# Sequence changes in a minibinder against a SpoIIAA-like protein

The target was a SpoIIAA-like protein from Reichenbachiella.

Target sequence: MKTLFEAEDAIFQFDEDNTTFQFGWKGTVGLASMQKIMRMASEIANAHENVHWLVDRRALEGYDAECRIWIKNDFVNKEGKEMILKIDKIAVLESESPIATIASNVLAEAIKKVNPSIESKTFDYTQPASNWLAGIIVEEPVIEKKSKLRKLFGKK

Starting binder sequence: MKLKYNEKEEKFAKRVYNILDNGEDISDDDLRKIAKEYGADTPEQFELFVKKTSKMSELLKLK

Folding the sequences together gives this model.
Amino acid sequence: MKTLFEAEDAIFQFDEDNTTFQFGWKGTVGLASMQKIMRMASEIANAHENVHWLVDRRALEGYDAECRIWIKNDFVNKEGKEMILKIDKIAVLESESPIATIASNVLAEAIKKVNPSIESKTFDYTQPASNWLAGIIVEEPVIEKKSKLRKLFGKK
Amino acid sequence: MKLKYNEKEEKFAKRVYNILDNGEDISDDDLRKIAKEYGADTPEQFELFVKKTSKMSELLKLK
Repeated sequence: MKTLFEAEDAIFQFDEDNTTFQFGWKGTVGLASMQKIMRMASEIANAHENVHWLVDRRALEGYDAECRIWIKNDFVNKEGKEMILKIDKIAVLESESPIATIASNVLAEAIKKVNPSIESKTFDYTQPASNWLAGIIVEEPVIEKKSKLRKLFGKK
Repeated sequence: MKLKYNEKEEKFAKRVYNILDNGEDISDDDLRKIAKEYGADTPEQFELFVKKTSKMSELLKLK
């Protein structure tokens, strides 16, 4: 696995053995980082029939408005379309931020509109997500559902 | 997945999606304040509003 881009707001890694793009979003993601990462991912995807996505949103607080607009209007159905059509699975590690979660789902729906065949699933930890992307069947503890609910909506 | 939505939940989701689509930024605190305007007065009601909004995007893009 190689790190291809790293900034304050994002990290992009490629696991060549599993043909998996790994995106790590941190804080508020800006347009410059998103464009760089998505263009690198598109170029790599040209050499592959299918790709998996692992999207780590656990440190995500949101996206700049221009970032969201660019993805929806200028990327997924335009310059990024060929890569989007090659996605078979998206594994997500969810954000604790409600607005970041909603904003991310807007982007995910834009992606799925271009490629409705994408299978997506949410996980608490990297290893179960990686196993699922690789087609590895492992019995998972049910306990993680309670922890995720408690983390997301704390008592206030 | 088909979730049942009441009128308040639907109006909240439309308000939030319009804000995001217009290129505006809101904080999680702003989101909680908006949710209270639509009747989510408890943490559990806010959680439900967020969850349902996260799943409603397909319905809202019909326009």

All structures and effects on binding were computed predictions, not measurements.

## Ser54 to Asn, Leu62 to Thr and Lys63 to Asn

Together, these binder changes were predicted to boost binding greatly. In helix 3, Asn54 kept serine's backbone hydrogen bond to target Asn105 but exchanged the side-chain bond for packing against target Ile102. Positions 62 and 63 made no stable contact before or after, making Asn54 the likeliest, though unproven, cause. This design became the parent sequence, the best so far and the basis for further changes.

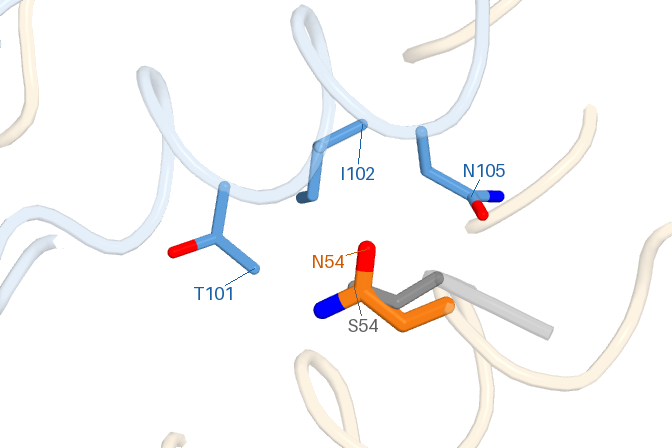
Ser54 to Asn, with the old side chain gray, the new one orange, and target Thr101, Ile102 and Asn105 blue. Dashes in these pictures mark polar contacts in a single prediction; the text follows the consensus of the predictions, so the two can differ.

## Glu24 to Val and Lys51 to Arg

Predicted binding was essentially unchanged, and the parent sequence was retained. Loop residue 24 hydrogen-bonded to target Arg68 through its backbone, which valine supplied just as glutamate had. Neither residue at position 51 engaged the target steadily.

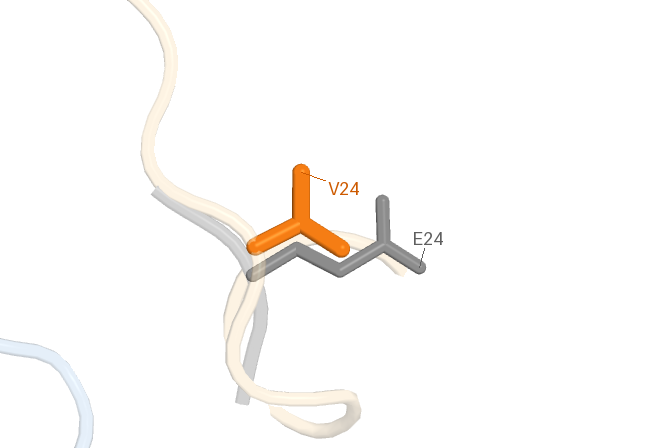
Glu24 to Val, with no target residue near enough to be drawn.

## Phe46 to Ser and Val50 to Ala

A large loss was predicted, and the pair was discarded. In helix 3, both original residues had rested against target Pro98, with Val50 also reaching target Ile102. Smaller side chains presumably stripped away this hydrophobic cover, although the design could not be placed reliably on the target.

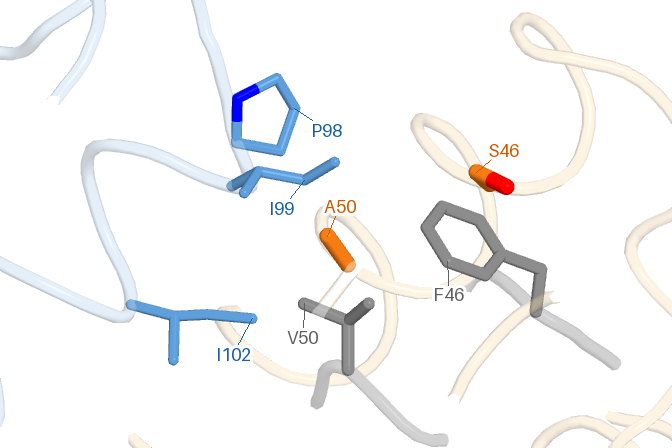
Val50 to Ala and Phe46 to Ser, beside target Pro98, Ile99 and Ile102.

## Asp25 to Asn and Ser57 to Ile

This design gave a predicted gain and became the parent sequence. Ser57 had only grazed target Glu109, whereas the larger isoleucine packed against target Asn105, Val106 and Glu109. In the loop, Asn25 formed a hydrogen bond to target Arg68 in place of a salt bridge and lost a bond to target Ala65, but removed a negative charge near target Asp64. Either fuller packing or reduced repulsion could have contributed.

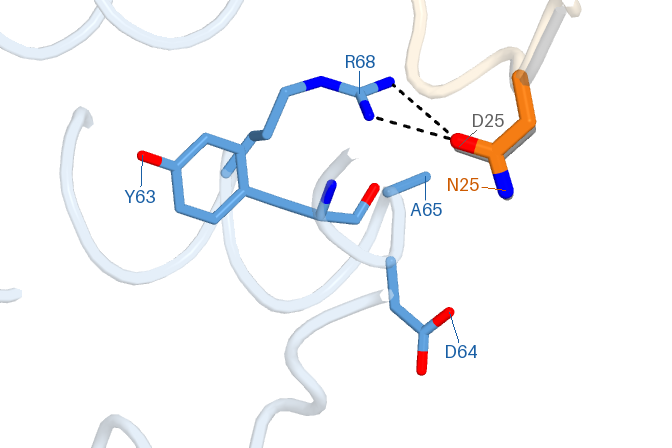
Asp25 to Asn, near target Asp64, Ala65 and Arg68.

## Gly23 to Gln and Asn25 to Ile

These changes were predicted to diminish binding and were dropped. Gln23 packed against target Ile69, which glycine had scarcely reached, but Ile25 could not maintain the hydrogen bond to target Arg68. Losing a polar side chain there may have outweighed the added packing.

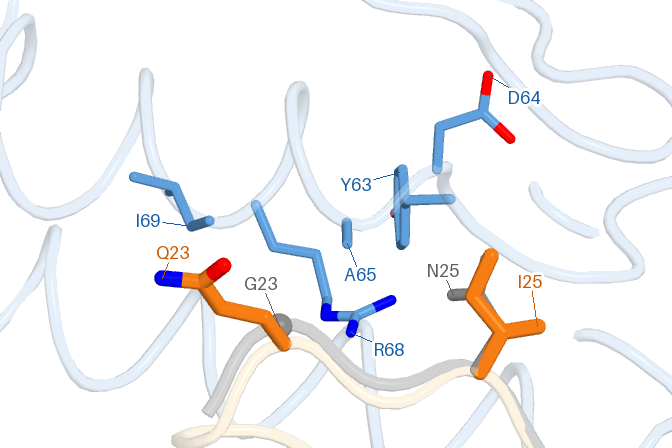
Asn25 to Ile and Gly23 to Gln, with target Asp64, Arg68 and Ile69.

## Asn54 to Gln, Ile57 to Val and Glu58 to Arg

The result was a predicted loss, so the parent sequence stood. Gln54 left target Ile102 and Asn105 for Thr101, and the shorter Val57 no longer reached target Asn105. A new salt bridge from Arg58 to target Glu109 apparently did not compensate.

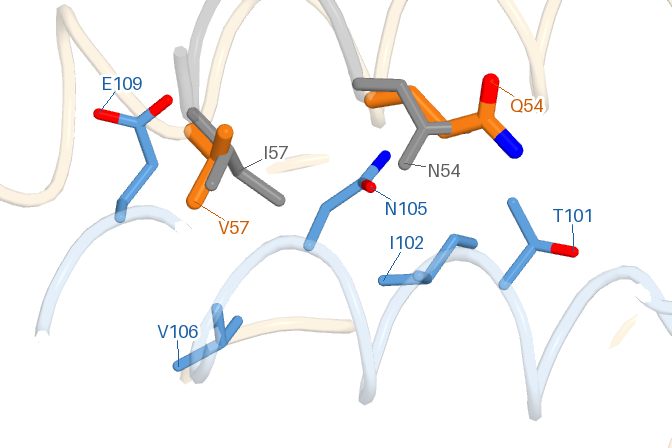
Ile57 to Val and Asn54 to Gln, facing target Thr101, Ile102, Asn105 and Val106.

## Gly23 to Trp and Leu31 to Gln

Predicted binding fell sharply, and neither change was kept. Leu31, in helix 2, had covered target Pro98, Ile99 and Ile102, a nonpolar patch poorly suited to glutamine's amide. Tryptophan might also have crowded the loop. Both explanations remained tentative because no dependable bound arrangement emerged.

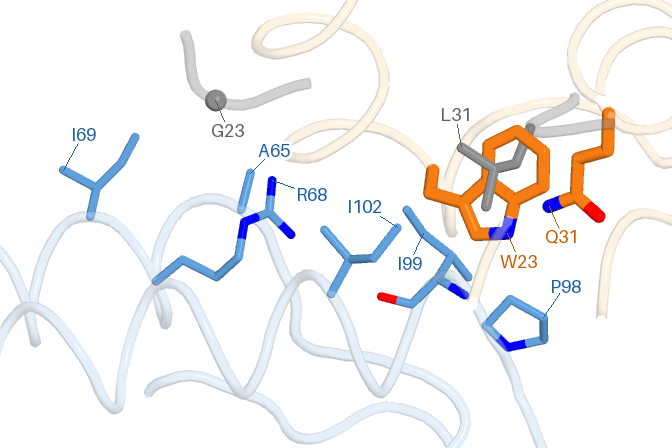
Leu31 to Gln and Gly23 to Trp, overlaid on the earlier pose near target Arg68, Ile69, Pro98 and Ile99.

## Asp21 to Pro and Glu58 to Lys

This pair was set aside after a large predicted loss. Proline removed the salt bridge from Asp21 to target Lys72 and, lacking a backbone amide hydrogen, may have disturbed helix 1. Lys58 remained at the margin of target Glu109 despite their opposite charges.

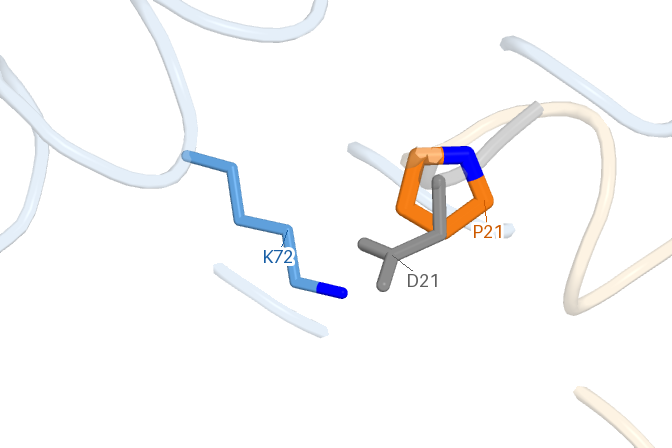
Asp21 to Pro, beside target Lys72.

## Leu20 to Val and Asn54 to Trp

Binding was predicted to diminish greatly, leaving the parent sequence in place. In helix 1, Val20 kept the backbone bond to target Arg68 and touched target Ala103 and Val106, but lost leucine's reach to target Ile99 and Ile102. Trp54 added packing on target Thr101, Leu152 and Phe153 while giving up the hydrogen bond to target Asn105. Extra bulk seemed a poor substitute for the original fit.

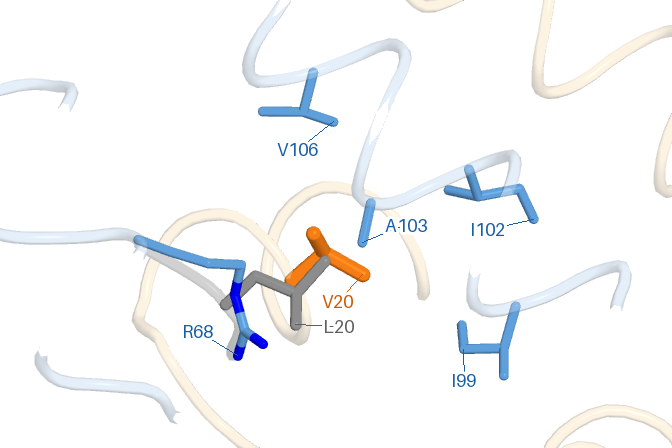
Leu20 to Val, among target Ile99, Ile102, Ala103 and Val106.

## Ile26 to Val and Asn54 to Glu

A large predicted loss ruled out this design. Val26 still contacted target Ile99, but neighbouring Asn25 lost its bond to target Arg68. Glu54 lay against target Thr101 and Asn105, without asparagine's hydrogen bond or its packing on target Ile102, suggesting that a longer, charged side chain fitted poorly.

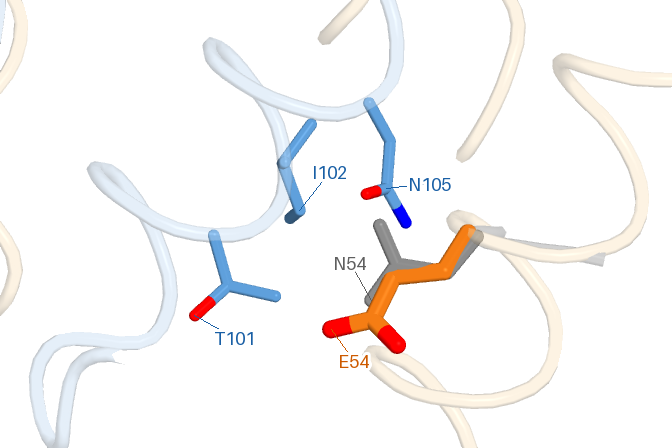
Asn54 to Glu, with target Thr101, Ile102 and Asn105.

## Glu24 to Val, Ser27 to Thr and Met56 to Tyr

These changes were predicted to be neutral and were not adopted. Val24 again preserved the backbone bond to target Arg68. Residue 27 only brushed target Ile99 in either form, and residue 56 still lacked a steady partner.

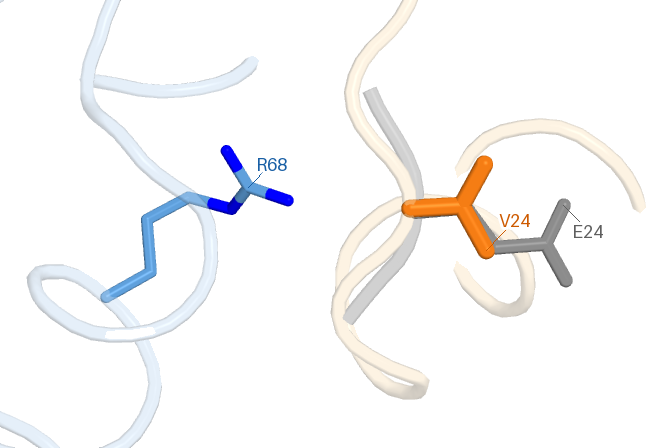
Glu24 to Val, near target Arg68.

## Glu24 to Leu and Phe46 to Ile

The pair was predicted to diminish binding markedly and was rejected. Leu24 retained the backbone bond to target Arg68, but Ile46 lost the aromatic ring's contact with target Pro98, and binder Asp28 also stopped packing there. Since position 24 had tolerated valine, removing the ring was the more plausible cause.

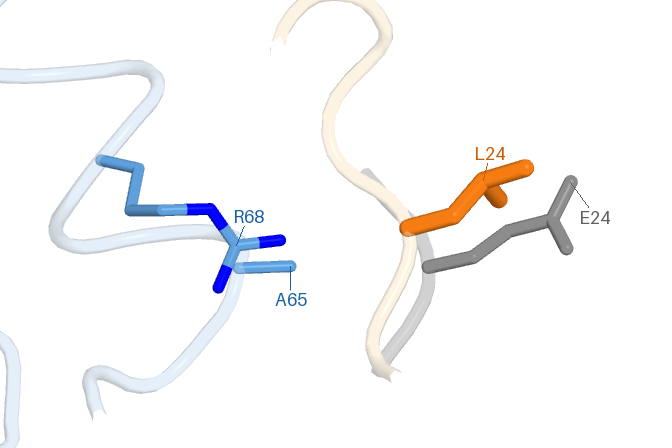
Glu24 to Leu, beside target Ala65 and Arg68.

## Asn25 to Ile and Ser27 to Val

A loss was predicted, and the parent sequence stayed. Ile25 gave up the hydrogen bond to target Arg68 and found no stable replacement, while Val27, like serine, hardly met target Ile99. This again suggested that a hydrophobic residue 25 was ill suited to its charged surroundings.

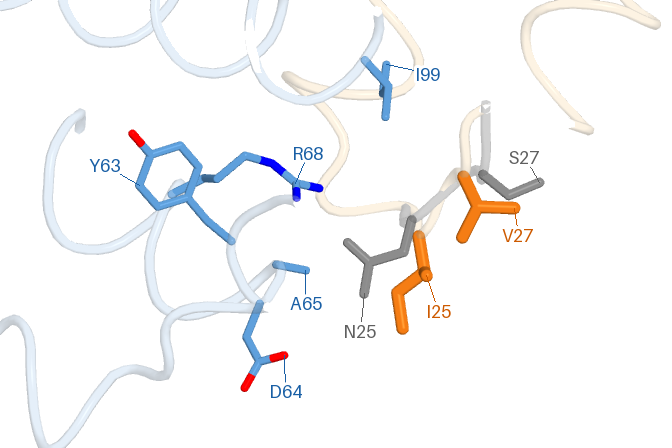
Asn25 to Ile and Ser27 to Val, with target Asp64, Arg68 and Ile99.

## Tyr17 to Gln and Leu31 to Met

This design suffered a large predicted loss and was abandoned. Gln17 lost tyrosine's packing against target Val106, whereas Met31 reached the same target residues as leucine. The missing ring offered the simplest explanation, although methionine's flexibility may also have carried a cost.

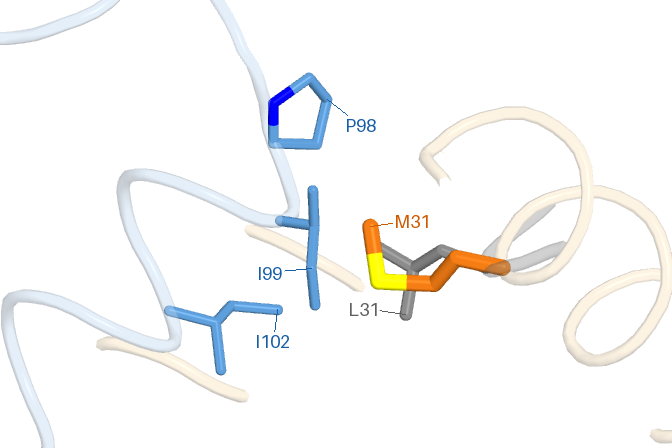
Leu31 to Met, against target Pro98, Ile99 and Ile102.

## Asp21 to Glu and Lys61 to Leu

Predicted binding stayed about level, so neither change was carried forward. Glu21 conserved the salt bridge to target Lys72. Lys61 had merely skimmed target Lys112, while leucine packed against target Val106 and Glu109. The contacts did not explain why this brought no gain.

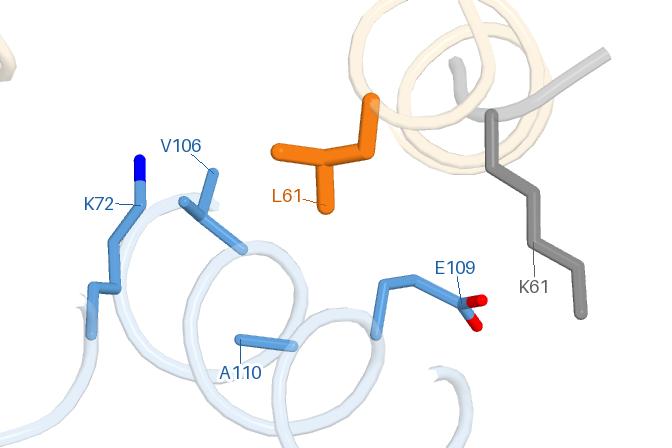
Lys61 to Leu near target Val106 and Glu109, with the old binder overlaid on the new pose.

## Asp21 to Val, Asn54 to Gly and Glu58 to Ala

A steep loss was predicted, and these changes were discarded. Val21 could not form the salt bridge to target Lys72, and Gly54 had no side chain to pack on target Ile102 or bond to target Asn105. Either loss could have mattered, whereas residue 58 remained peripheral.

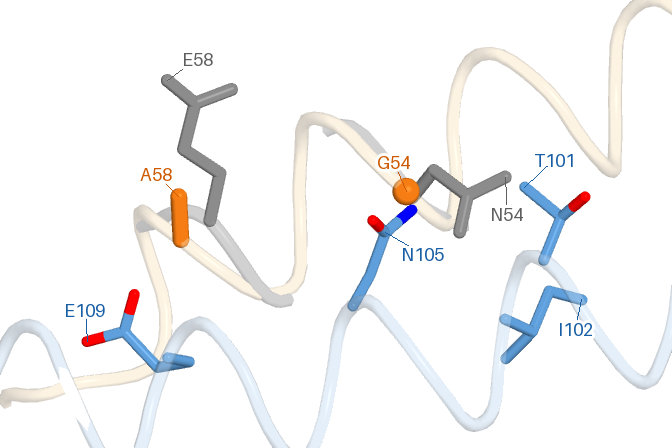
Asn54 to Gly and Glu58 to Ala, facing target Ile102, Asn105 and Glu109.

## Gly23 to Ser and Lys61 to Phe

No appreciable difference was predicted, and the parent sequence was kept. Ser23, like glycine, lay at the fringe of target Ala65 and Ile69. Phe61 made no lasting contact, suggesting that an aromatic ring alone was insufficient there.

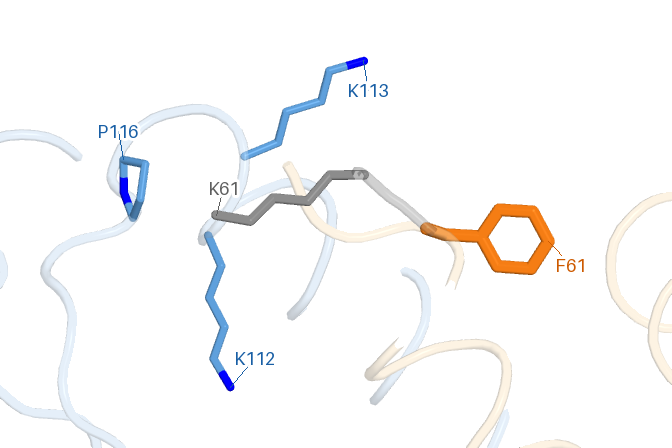
Lys61 to Phe, near target Lys112, Lys113 and Pro116.

## Asn25 to Asp, Asn54 to Ser and Lys61 to Gly

This combination was predicted to diminish binding and was not retained. Asp25 regained its salt bridge to target Arg68, while Ser54 bonded to target Asn105 through its backbone but lost the packing on target Ile102. Gly61 made only marginal contact. The result was consistent with a benefit from one or both asparagines.

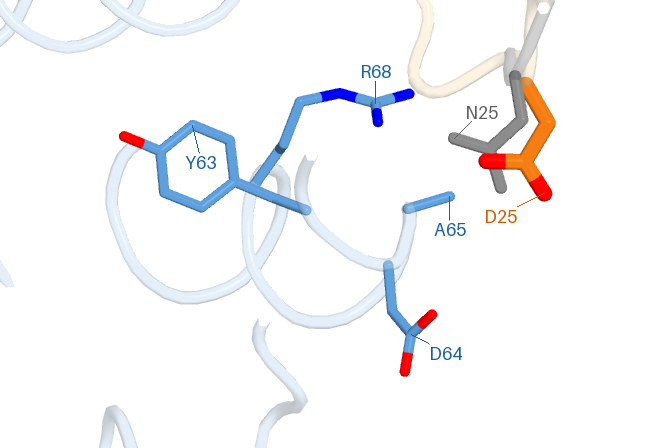
Asn25 to Asp near target Asp64 and Arg68, with the old binder superimposed on the new pose.

## Asp21 to Gln and Lys61 to Trp

These changes were predicted to boost binding, and both were kept. Unlike lysine, Trp61 spread across target Asn105, Ala108, Glu109 and Lys112 and hydrogen-bonded to the backbone of target Asn105, which leucine and phenylalanine side chains could not do. Gln21 replaced the salt bridge to target Lys72 with packing and a backbone hydrogen bond. Binder Tyr17 gained a hydrogen bond to target Glu109, while binder Asn25 lost its bond to target Arg68. Neither change was tested alone.

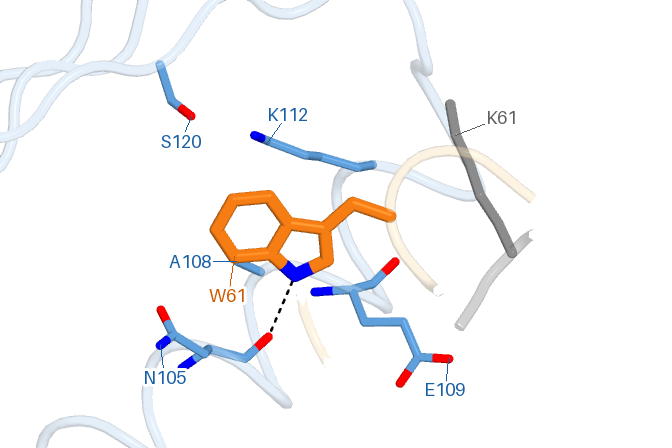
Lys61 to Trp near target Asn105, Ala108, Glu109 and Lys112, with the old binder overlaid on the new pose.

## The resulting sequence and the target's preferences

The last design was the best overall, with a large predicted gain over the start and a confidently modelled interface. It carried Gln21, Asn25, Asn54, Ile57, Trp61, Thr62 and Asn63.

Final binder sequence: MKLKYNEKEEKFAKRVYNILQNGENISDDDLRKIAKEYGADTPEQFELFVKKTNKMIELLWTN

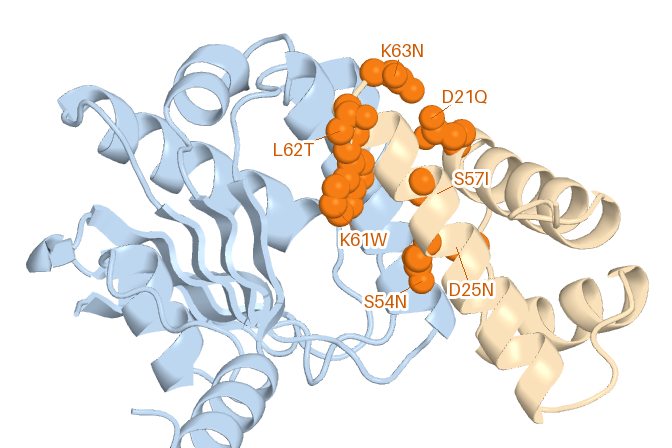
The final complex, with the target pale blue, the binder pale orange and the changed side chains as orange spheres.

Because changes came in groups, preferences at single positions remained inferences. The predictions favored hydrophobic cover for target Pro98, Ile99 and Ile102 from binder Leu20, Ile26, Leu31, Phe46 and Val50, with aromatic Tyr17 against target Val106. Along helix 3, they favored a compact amide at position 54, isoleucine at 57 and a broad, hydrogen-bonding ring at 61, all meeting target Asn105. Polar side chains suited binder position 21, facing target Lys72, and position 25, near target Ala65 and Arg68. Binder position 24 acted through its backbone and tolerated valine.

The predictions argued against smaller or more polar residues in the binder's hydrophobic cluster, proline or valine at 21, isoleucine at 25, and either lengthening or shortening Asn54.